Designing an antibody Fv against RNA polymerase subunit Rpo11

The target is DNA-directed RNA polymerase subunit Rpo11 from Methanomicrobiales.

Target sequence: MKLKLLELTDDKARILFEGEGNTYIDALATELIRDPQVDVAQRKQAFRFTDPELVVTTVGGRPPLLAITDAAKRLSGYAGEILSQMEALETA

Starting heavy chain (HC) and light chain (LC), each numbered sequentially: VH: QITLKESGPTLVKPTQTLTLTCTVSGFSVADNSVNWIRQPPGKALEWLGVILPADIVAYNAAFMSRLTITKDNSKNQVVLTMNNMDPVDTATYYCARAPPGRGFKFFGYWGQGTLVTVSS VL: DIQMTQSPSSLSASVGDRVTITCKASQDIRNRLAWYQQKPGKAPKLLIYDASTLHTGVPDRFSGSGYGTDFTFTISSLQPEDIATYFCQQYRNIQLTFGQGTKLEIK

A model of the two together, with the target as the first chain:
């Protein structure tokens, strides 16, 4: 996965995710919307047959890249919880 | 002290690929962003792109199809590659970074620059 | 892209004069503006960022102001060593753009 910044302002980020399917970006957008300082979080197609873009806007001075980082950490935490529970089942 | 220095060829023929290396000291490219900027003789500066920590890149949209910026953290180097050079690409090329703690989008430290001439 | 237009393209002034250069953005950039000084054959030197904040080590005869689209750079009392070209740069967005420059000469 390679990331390119297409837009970055104090309250907006638009990021191209090269080599990713839409499901991962949709999961990230869904998690972003849970942040009360995130106004918009959505996957966009810039052109037909291109890689997905994530568009995030923020309010209240929240940096959009920080919001994305925090959402990605939460998703990583969820995956870690699943892994721990599955490992516990293997030893039971 | 923070320093940056550009190196590479000073003469390139049209259609050839330009490769420039920025060697930095006083900071790590693993943790800090490095930008490339050029200045055609007698003209305004043009931002070309930036590489951030974790190899995230942004490019000037006008050059995006022929630019690649990469880095080697172990050598503390950033590399600019620009395909299909044309005489209008003749310019002084700089690498630069922001003042510490000031993001990455304006530039307190610059290399000395290297003039690249594109000519038959 | 956000276009930056400087005025004037060149000017001549005497030592001790107050010098004013303006920069206009094609759209709102808030205070995300830097000013640079460039002497012939040299890399640019950062003077001001965030429209009005002096960079470390810059003499206080340099100042900047503005918000939105209209920005002003001032040298309160011109010194001989201030002969240079001066540029604005916006960083509201990642597509960074520079003004065309103002060449400052001493009469």
């Amino acid at each position: 996965m390679k990331l390119k910044l297409l837009e970055l302002t104090d309250d907006k980020a638009r990021i191209l995710f090269e080599g990713e399917g839409n499901t991962y970006i949709d999961a990230l957008a869904t998690e972003l919307i849970r942040d009360p300082q995130v106004d918009v979080a959505q996957r966009k197609q810039a052109f037909r047959f291109t890689d997905p873009e994530l568009v995030v806007t923020t309010v209240g001075g929240r940096p959009p890249l920080l919001a994305i980082t925090d959402a990605a950490k939460r998703l990583s935490g969820y995956a870690g919880e699943i892994l721990s529970q599955m490992e516990a089942l293997e030893t039971a | 002290q923070i320093t940056l220095k550009e190196s590479g060829p000073t003469l390139v023929k049209p259609t050839q690929t330009l490769t420039l290396t920025c060697t930095v000291s006083g900071f790590s490219v693993a943790d800090n962003s490095v930008n490339w900027i050029r200045q055609p003789p007698g003209k305004a500066l043009e931002w070309l792109g930036v590489i951030l920590p974790a190899d995230i890149v942004a490019y000037n949209a006008a050059f995006m199809s022929r630019l690649t910026i990469t880095k080697d953290n172990s050598k503390n180097q950033v590399v600019l590659t620009m395909n299909n050079m044309d005489p209008v690409d003749t310019a002084t090329y700089y690498c630069a970074r922001a003042p510490p703690g000031r993001g990455f989008k304006f530039f307190g430290y610059w290399g000395q620059g290297t003039l690249v001439t594109v000519s038959s | 892209d956000i276009q930056m237009t400087q005025s004037p393209s060149s000017l001549s002034a005497s030592v001790g004069d107050r010098v004013t250069i303006t920069c206009k953005a094609s759209q709102d950039i808030r205070n995300r503006l830097a000013w640079y000084q460039q002497k012939p054959g040299k890399a640019p030197k950062l003077l001001i960022y965030d429209a009005s904040t002096l960079h470390t080590g810059v003499p206080d005869r340099f100042s900047g102001s503005g918000y939105g689209t209209d920005f002003t750079f001032t040298i309160s009392s011109l010194q001989p060593e201030d002969i240079a070209t001066y540029f604005c740069q916006q960083y509201r967005n990642i597509q960074l753009t520079f003004g065309q420059g103002t060449k400052l000469e001493i009469k």

All structures and outcomes here are a structural model's predictions, plausible but untested by experiment.

1. What does HC V57E + LC I94V do? HC V57 rests against target K4 and shares a backbone hydrogen bond with target L5, while LC I94 touches target E7 and pairs its backbone with target L8. Predicted binding is essentially unchanged, so the start remains the running best. HC E57 trades the K4 contact for a salt bridge to target K2 and adds a backbone bond to target L3. LC V94 keeps the old contacts and also packs against L8. The surviving backbone bonds may explain the tolerance.

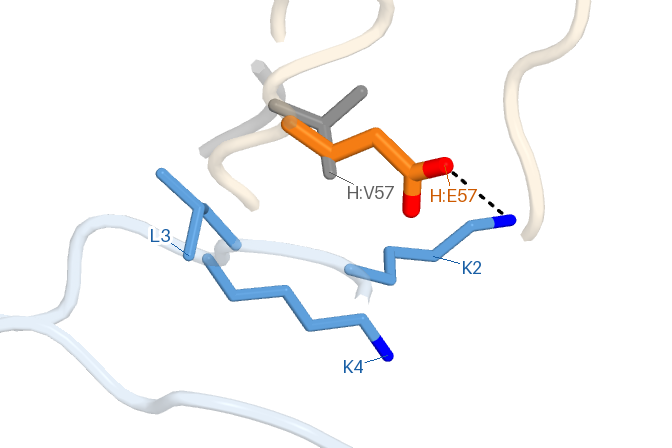
HC V57E near target K2, L3 and K4, with the old side chain gray, the new one orange and target residues blue. In every panel, a dashed line is a polar contact in that particular model; the text goes by what most predictions agree on, which may be fewer bonds.

2. How does HC I56D + LC I94L fare? HC I56 lies against target L3, and LC I94 meets target E7 and L8. The pair is predicted to impair binding severely and is dropped. No reliable pose emerges. Aspartate probably suits a leucine neighbor poorly, though losing the beta branch at LC 94 could also matter.

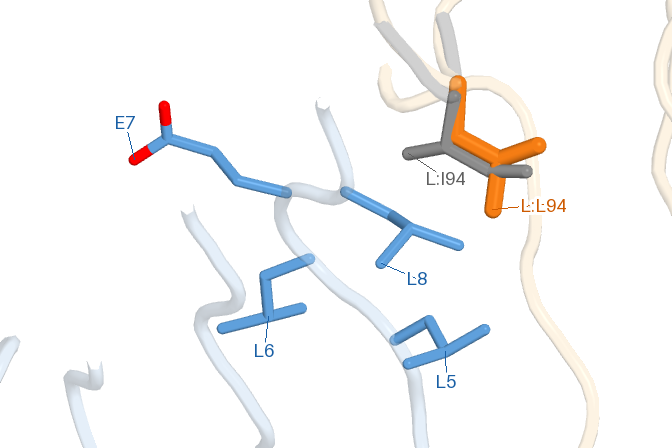
LC I94L overlaid on the earlier design's pose, beside target L5 to L8.

3. What about LC R30Q + LC N93S? LC R30 forms salt bridges with target D10 and D11, while LC N93 bonds to the target L8 backbone and touches T9. Predicted binding is greatly reduced, and neither change is kept. The model cannot place this variant with confidence, but neutral glutamine would forfeit the attraction to both aspartates.

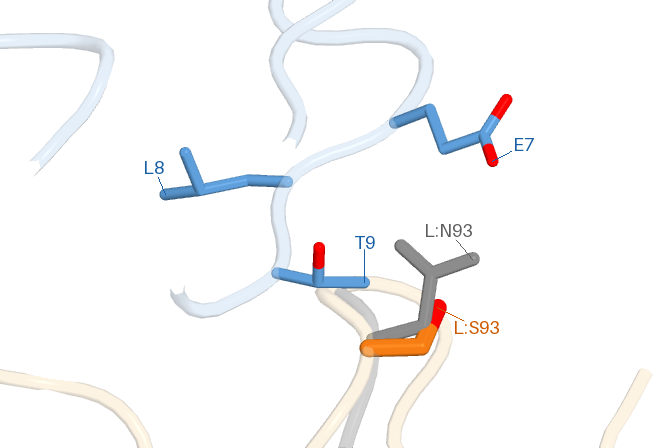
LC N93S with target E7, L8 and T9.

4. What follows from HC V57W + LC R92Q? HC V57 contacts target K4 and L5. LC R92 touches and hydrogen-bonds to target T9 and pairs its charge with D10. The variant is far inferior by the score and is set aside. Its pose is uncertain, so crowding by tryptophan and loss of the arginine contacts are only possible causes.

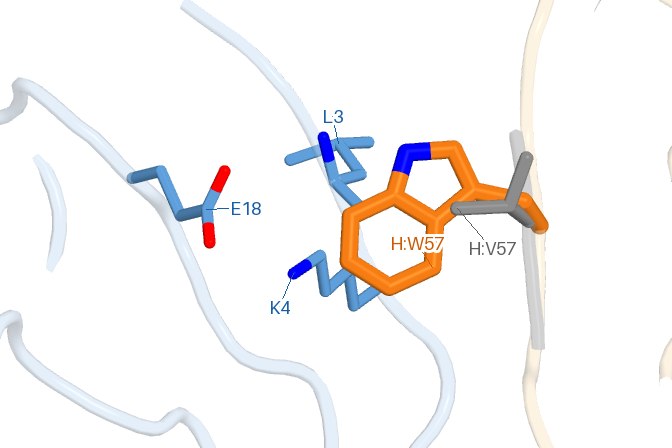
HC V57W overlaid on the earlier design's pose, near target L3, K4 and E18.

5. Does LC R92K + LC I94W make a difference? LC R92 holds target T9 and D10, and LC I94 lies along target E7 and L8. The pair is expected to hurt badly, so the start stands. The new contacts cannot be trusted. Lysine keeps the charge but offers different hydrogen bonding, and tryptophan may be too bulky where the backbones meet.

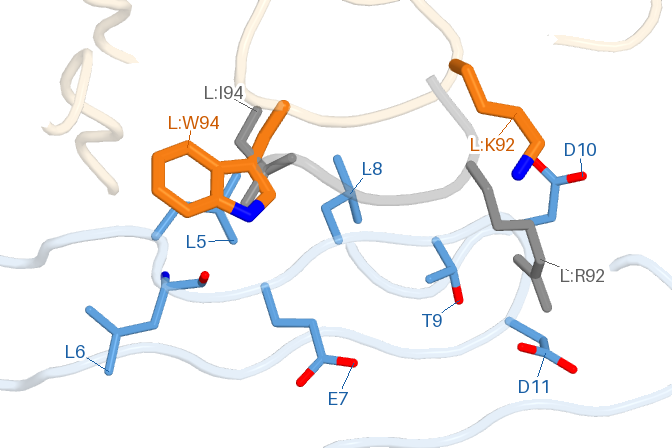
LC R92K + LC I94W alongside target L5 to D11.

6. What happens with HC L52D + LC R30Q? HC L52 only grazes target L5, whereas LC R30 bridges target D10 and D11. These changes are predicted to be very harmful and are discarded. No dependable pose results. Removing a charge partner from the acidic loop and adding a charge near a leucine could both contribute.

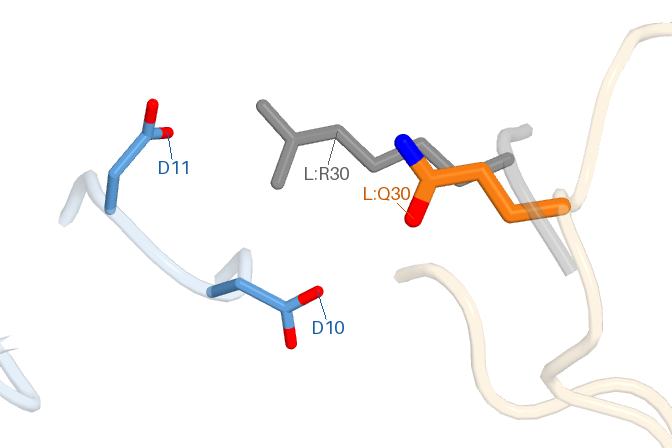
LC R30Q with target D10 and D11.

7. How does LC R92H + LC N93L compare? LC R92 engages target T9 and D10, and LC N93 touches T9 and bonds to the target L8 backbone. Predicted binding is reduced, leaving the running best as it was. The placement is uncertain, but leucine's side chain cannot hydrogen-bond, and mostly neutral histidine is unlikely to keep the salt bridge.

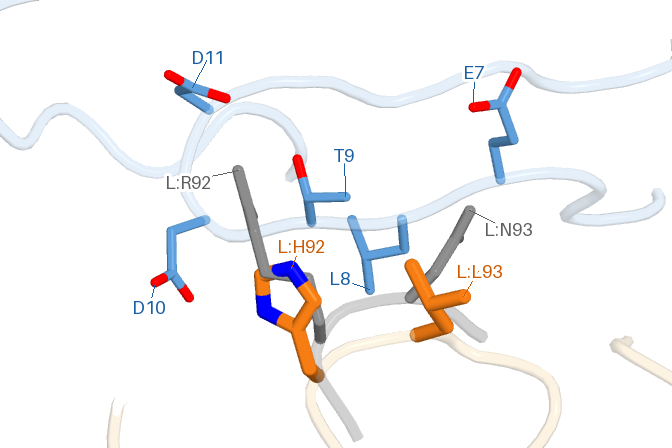
LC R92H + LC N93L beside target E7 to D11.

8. What comes of HC V57T + LC R92Y? HC V57 meets target K4 and L5, while LC R92 bonds to target T9 and D10. The pair is predicted to improve binding and becomes the running best. HC T57 makes backbone bonds to both target L3 and L5. LC Y92 rests on T9 without the salt bridge, and HC K105 gains packing against target L8. Threonine's preference for strands and tyrosine's broad ring may each help, but their effects cannot be separated.

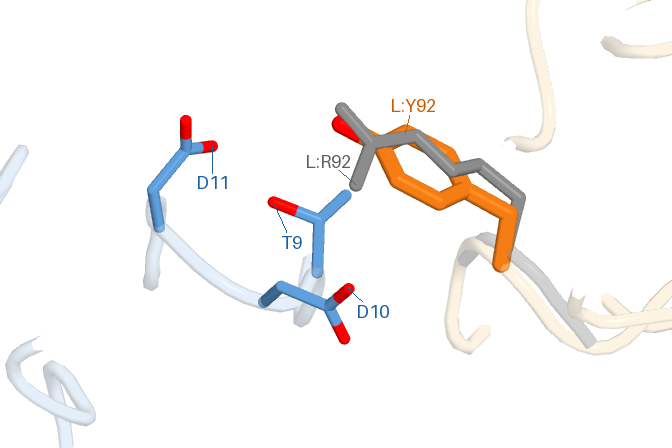
LC R92Y with target T9, D10 and D11.

9. What is the effect of HC L52F + LC R30S? HC L52 brushes target L5, and LC R30 pairs with target D10 and D11. The variant is inferior by the score and is not kept. HC F52 now packs against L5, but LC S30 has no lasting target contact, and HC K105 loses its packing on target L8. The losses seem to outweigh the added hydrophobic contact.

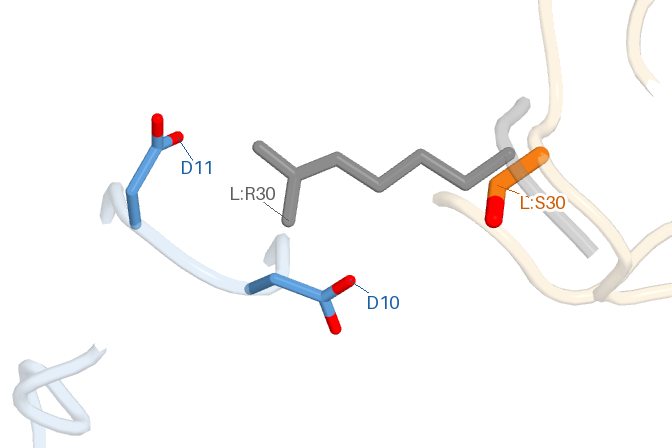
LC R30S near target D10 and D11.

10. Where does HC I56K + LC Y92L lead? HC I56 touches target L3, and LC Y92 leans on target T9. Predicted binding is sharply reduced, and both changes are dropped. The model settles on no clear pose. Lysine may be a poor partner for hydrophobic L3, and leucine may not replace the flat ring against T9.

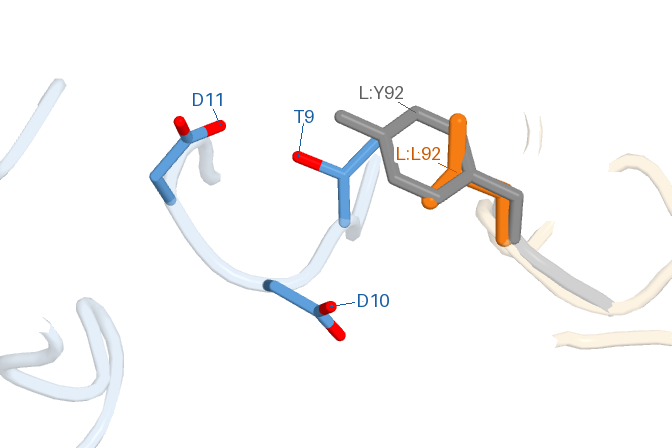
LC Y92L overlaid on the earlier design's pose, near target T9, D10 and D11.

11. What about HC R102L + LC N93D? HC R102 has no persistent target contact, while LC N93 meets the target L8 backbone and T9. The pair is expected to help and joins the running best. HC L102 also makes no lasting contact, and LC D93 keeps the asparagine's contacts while bringing a like charge near target E7. These contacts do not explain the gain.

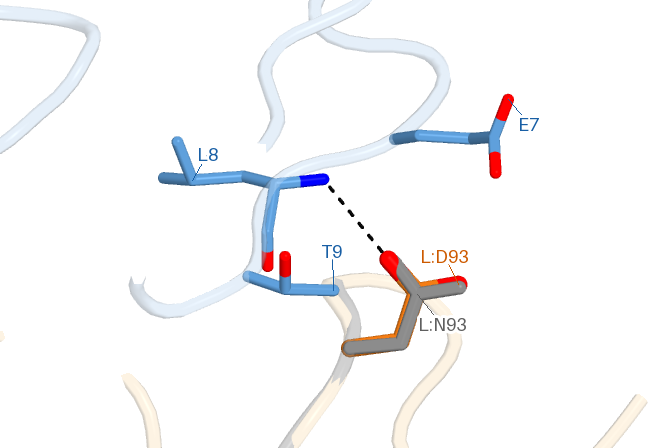
LC N93D beside target E7, L8 and T9.

12. How does HC T57Q + HC A58Y turn out? HC T57 pairs its backbone with target L3 and L5, and HC A58 sits against L5. The changes are predicted to be very harmful and are rejected. With no reliable pose, one can only infer that tyrosine may crowd the paired strands or that glutamine supports them less well.

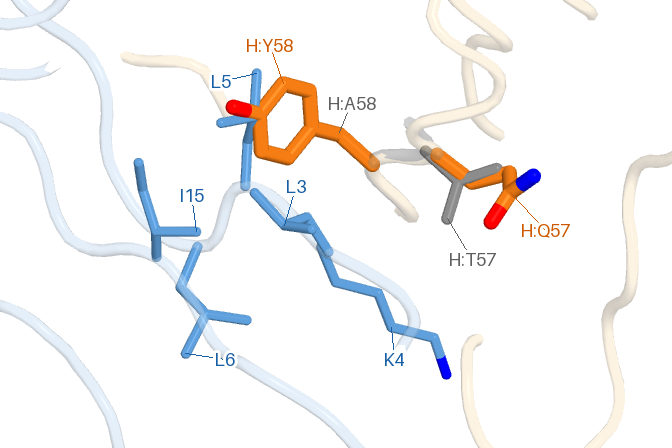
HC T57Q + HC A58Y overlaid on the earlier design's pose, with target L3 to L6 and I15.

13. What does HC T57L + HC F104Y do? HC T57 bonds to target L3 and L5, and HC F104 presses against target L8. The pair is predicted to impair binding and is left behind. HC L57 keeps the backbone bonds and touches target K4, but HC Y104 only skims L5 and L8. Despite new packing elsewhere, HC K105 loses both contacts with L8, and LC R30 loses target D11. The added hydroxyl may unsettle the hydrophobic fit around L8.

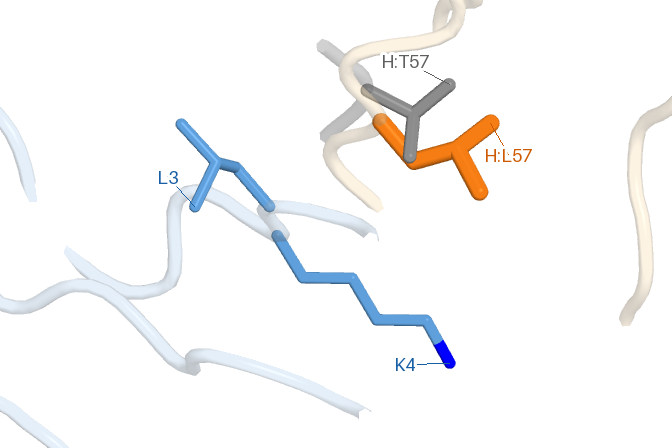
HC T57L with target L3 and K4.

14. What happens with HC A58G + LC Y91H? HC A58 contacts target L5, while LC Y91 makes no regular target contact. Predicted binding is improved, and both changes are carried forward. HC G58 hardly reaches L5, and LC H91 still has no steady partner. However, LC I94 gains packing on target L5 and L8, and HC M64 on target L6. Removing the methyl may let these neighbors settle closer, though the histidine could act indirectly.

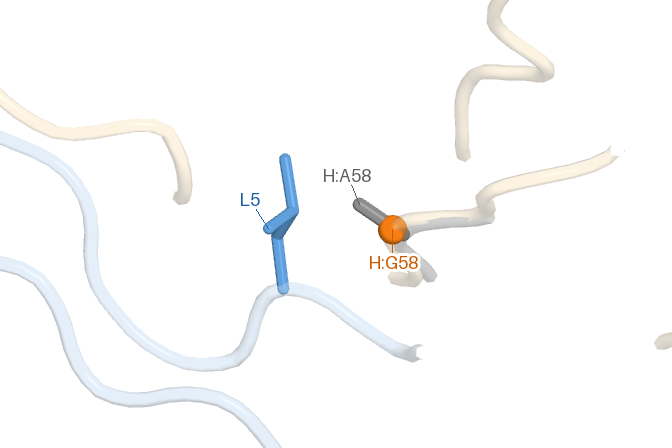
HC A58G next to target L5.

15. How does HC T57L + LC R32K fare? HC T57 pairs with target L3 and L5, and LC R32 forms a salt bridge with target D10. The variant is far inferior by the score, so the running best holds. HC L57 again keeps the backbone bonds and touches target K4, and LC Q95 gains a bond to the target L6 backbone, but LC K32 loses hold of D10. Lysine's shorter reach is a plausible cause, although HC L57 may share the cost.

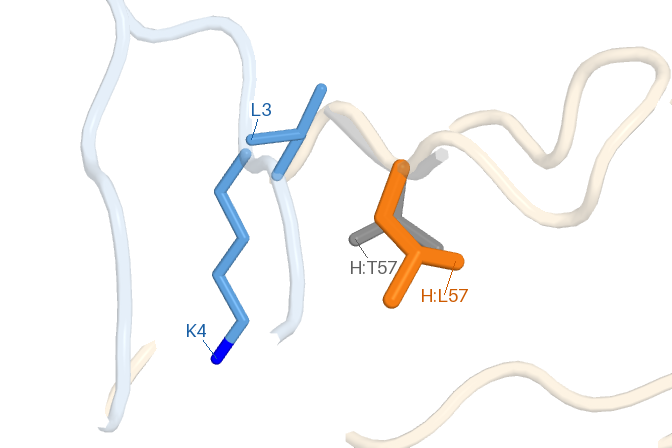
HC T57L beside target L3 and K4.

16. What results from HC T57V + LC Y92R, which restores two starting residues? HC T57 bonds to target L3 and L5, and LC Y92 now covers target T9 and D10. The reversal is expected to hurt and is not adopted. HC V57 retains both backbone bonds and touches target K4, while LC R92 touches T9 and forms salt bridges with target D10 and D11. The contacts do not account for the loss, but the outcome agrees with trial 8.

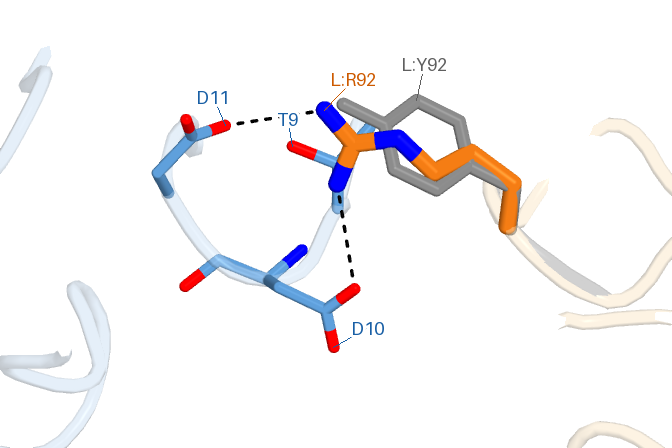
LC Y92R with target T9, D10 and D11.

The overall best is the design from trial 14, which is far superior to the start by the score and has a confidently modelled interface. It carries HC T57, G58 and L102 and LC H91, Y92 and D93.

Final sequence: VH: QITLKESGPTLVKPTQTLTLTCTVSGFSVADNSVNWIRQPPGKALEWLGVILPADITGYNAAFMSRLTITKDNSKNQVVLTMNNMDPVDTATYYCARAPPGLGFKFFGYWGQGTLVTVSS VL: DIQMTQSPSSLSASVGDRVTITCKASQDIRNRLAWYQQKPGKAPKLLIYDASTLHTGVPDRFSGSGYGTDFTFTISSLQPEDIATYFCQQHYDIQLTFGQGTKLEIK

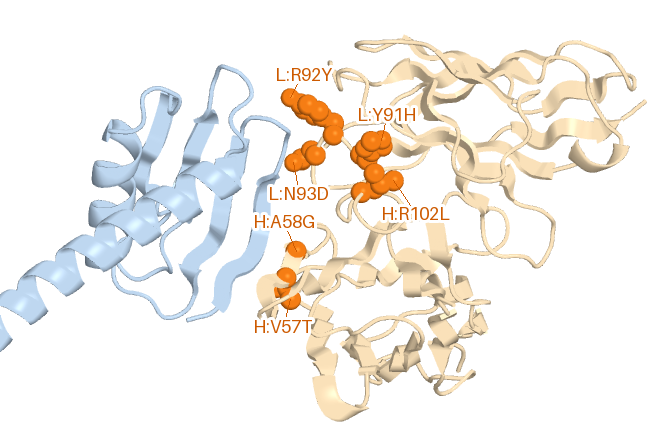
The final complex, with the target pale blue, the binder pale orange and side chains that differ from the start as orange spheres.

The predictions favor a binder that pairs with the target's strand backbone, through HC 57 at target L3 and L5 and LC 94 at target L8. Beta-branched threonine and isoleucine, respectively, suit these positions. HC K105 and LC D93 add hydrogen bonds to the L8 backbone, while hydrophobic HC I56, HC M64, HC F104 and LC I94 cover the target's leucines and HC Y59 lies against target K4. At the target's acidic D10 and D11 loop, the model prefers arginines at LC 30 and 32, but tyrosine at LC 92 when accompanied by HC T57.

The predictions argue against charge at HC 56, bulk at HC 58 or LC 94, tyrosine at HC 104, and replacing LC R30 or R32. Because every change was tested with a partner, these preferences for single positions remain inferences.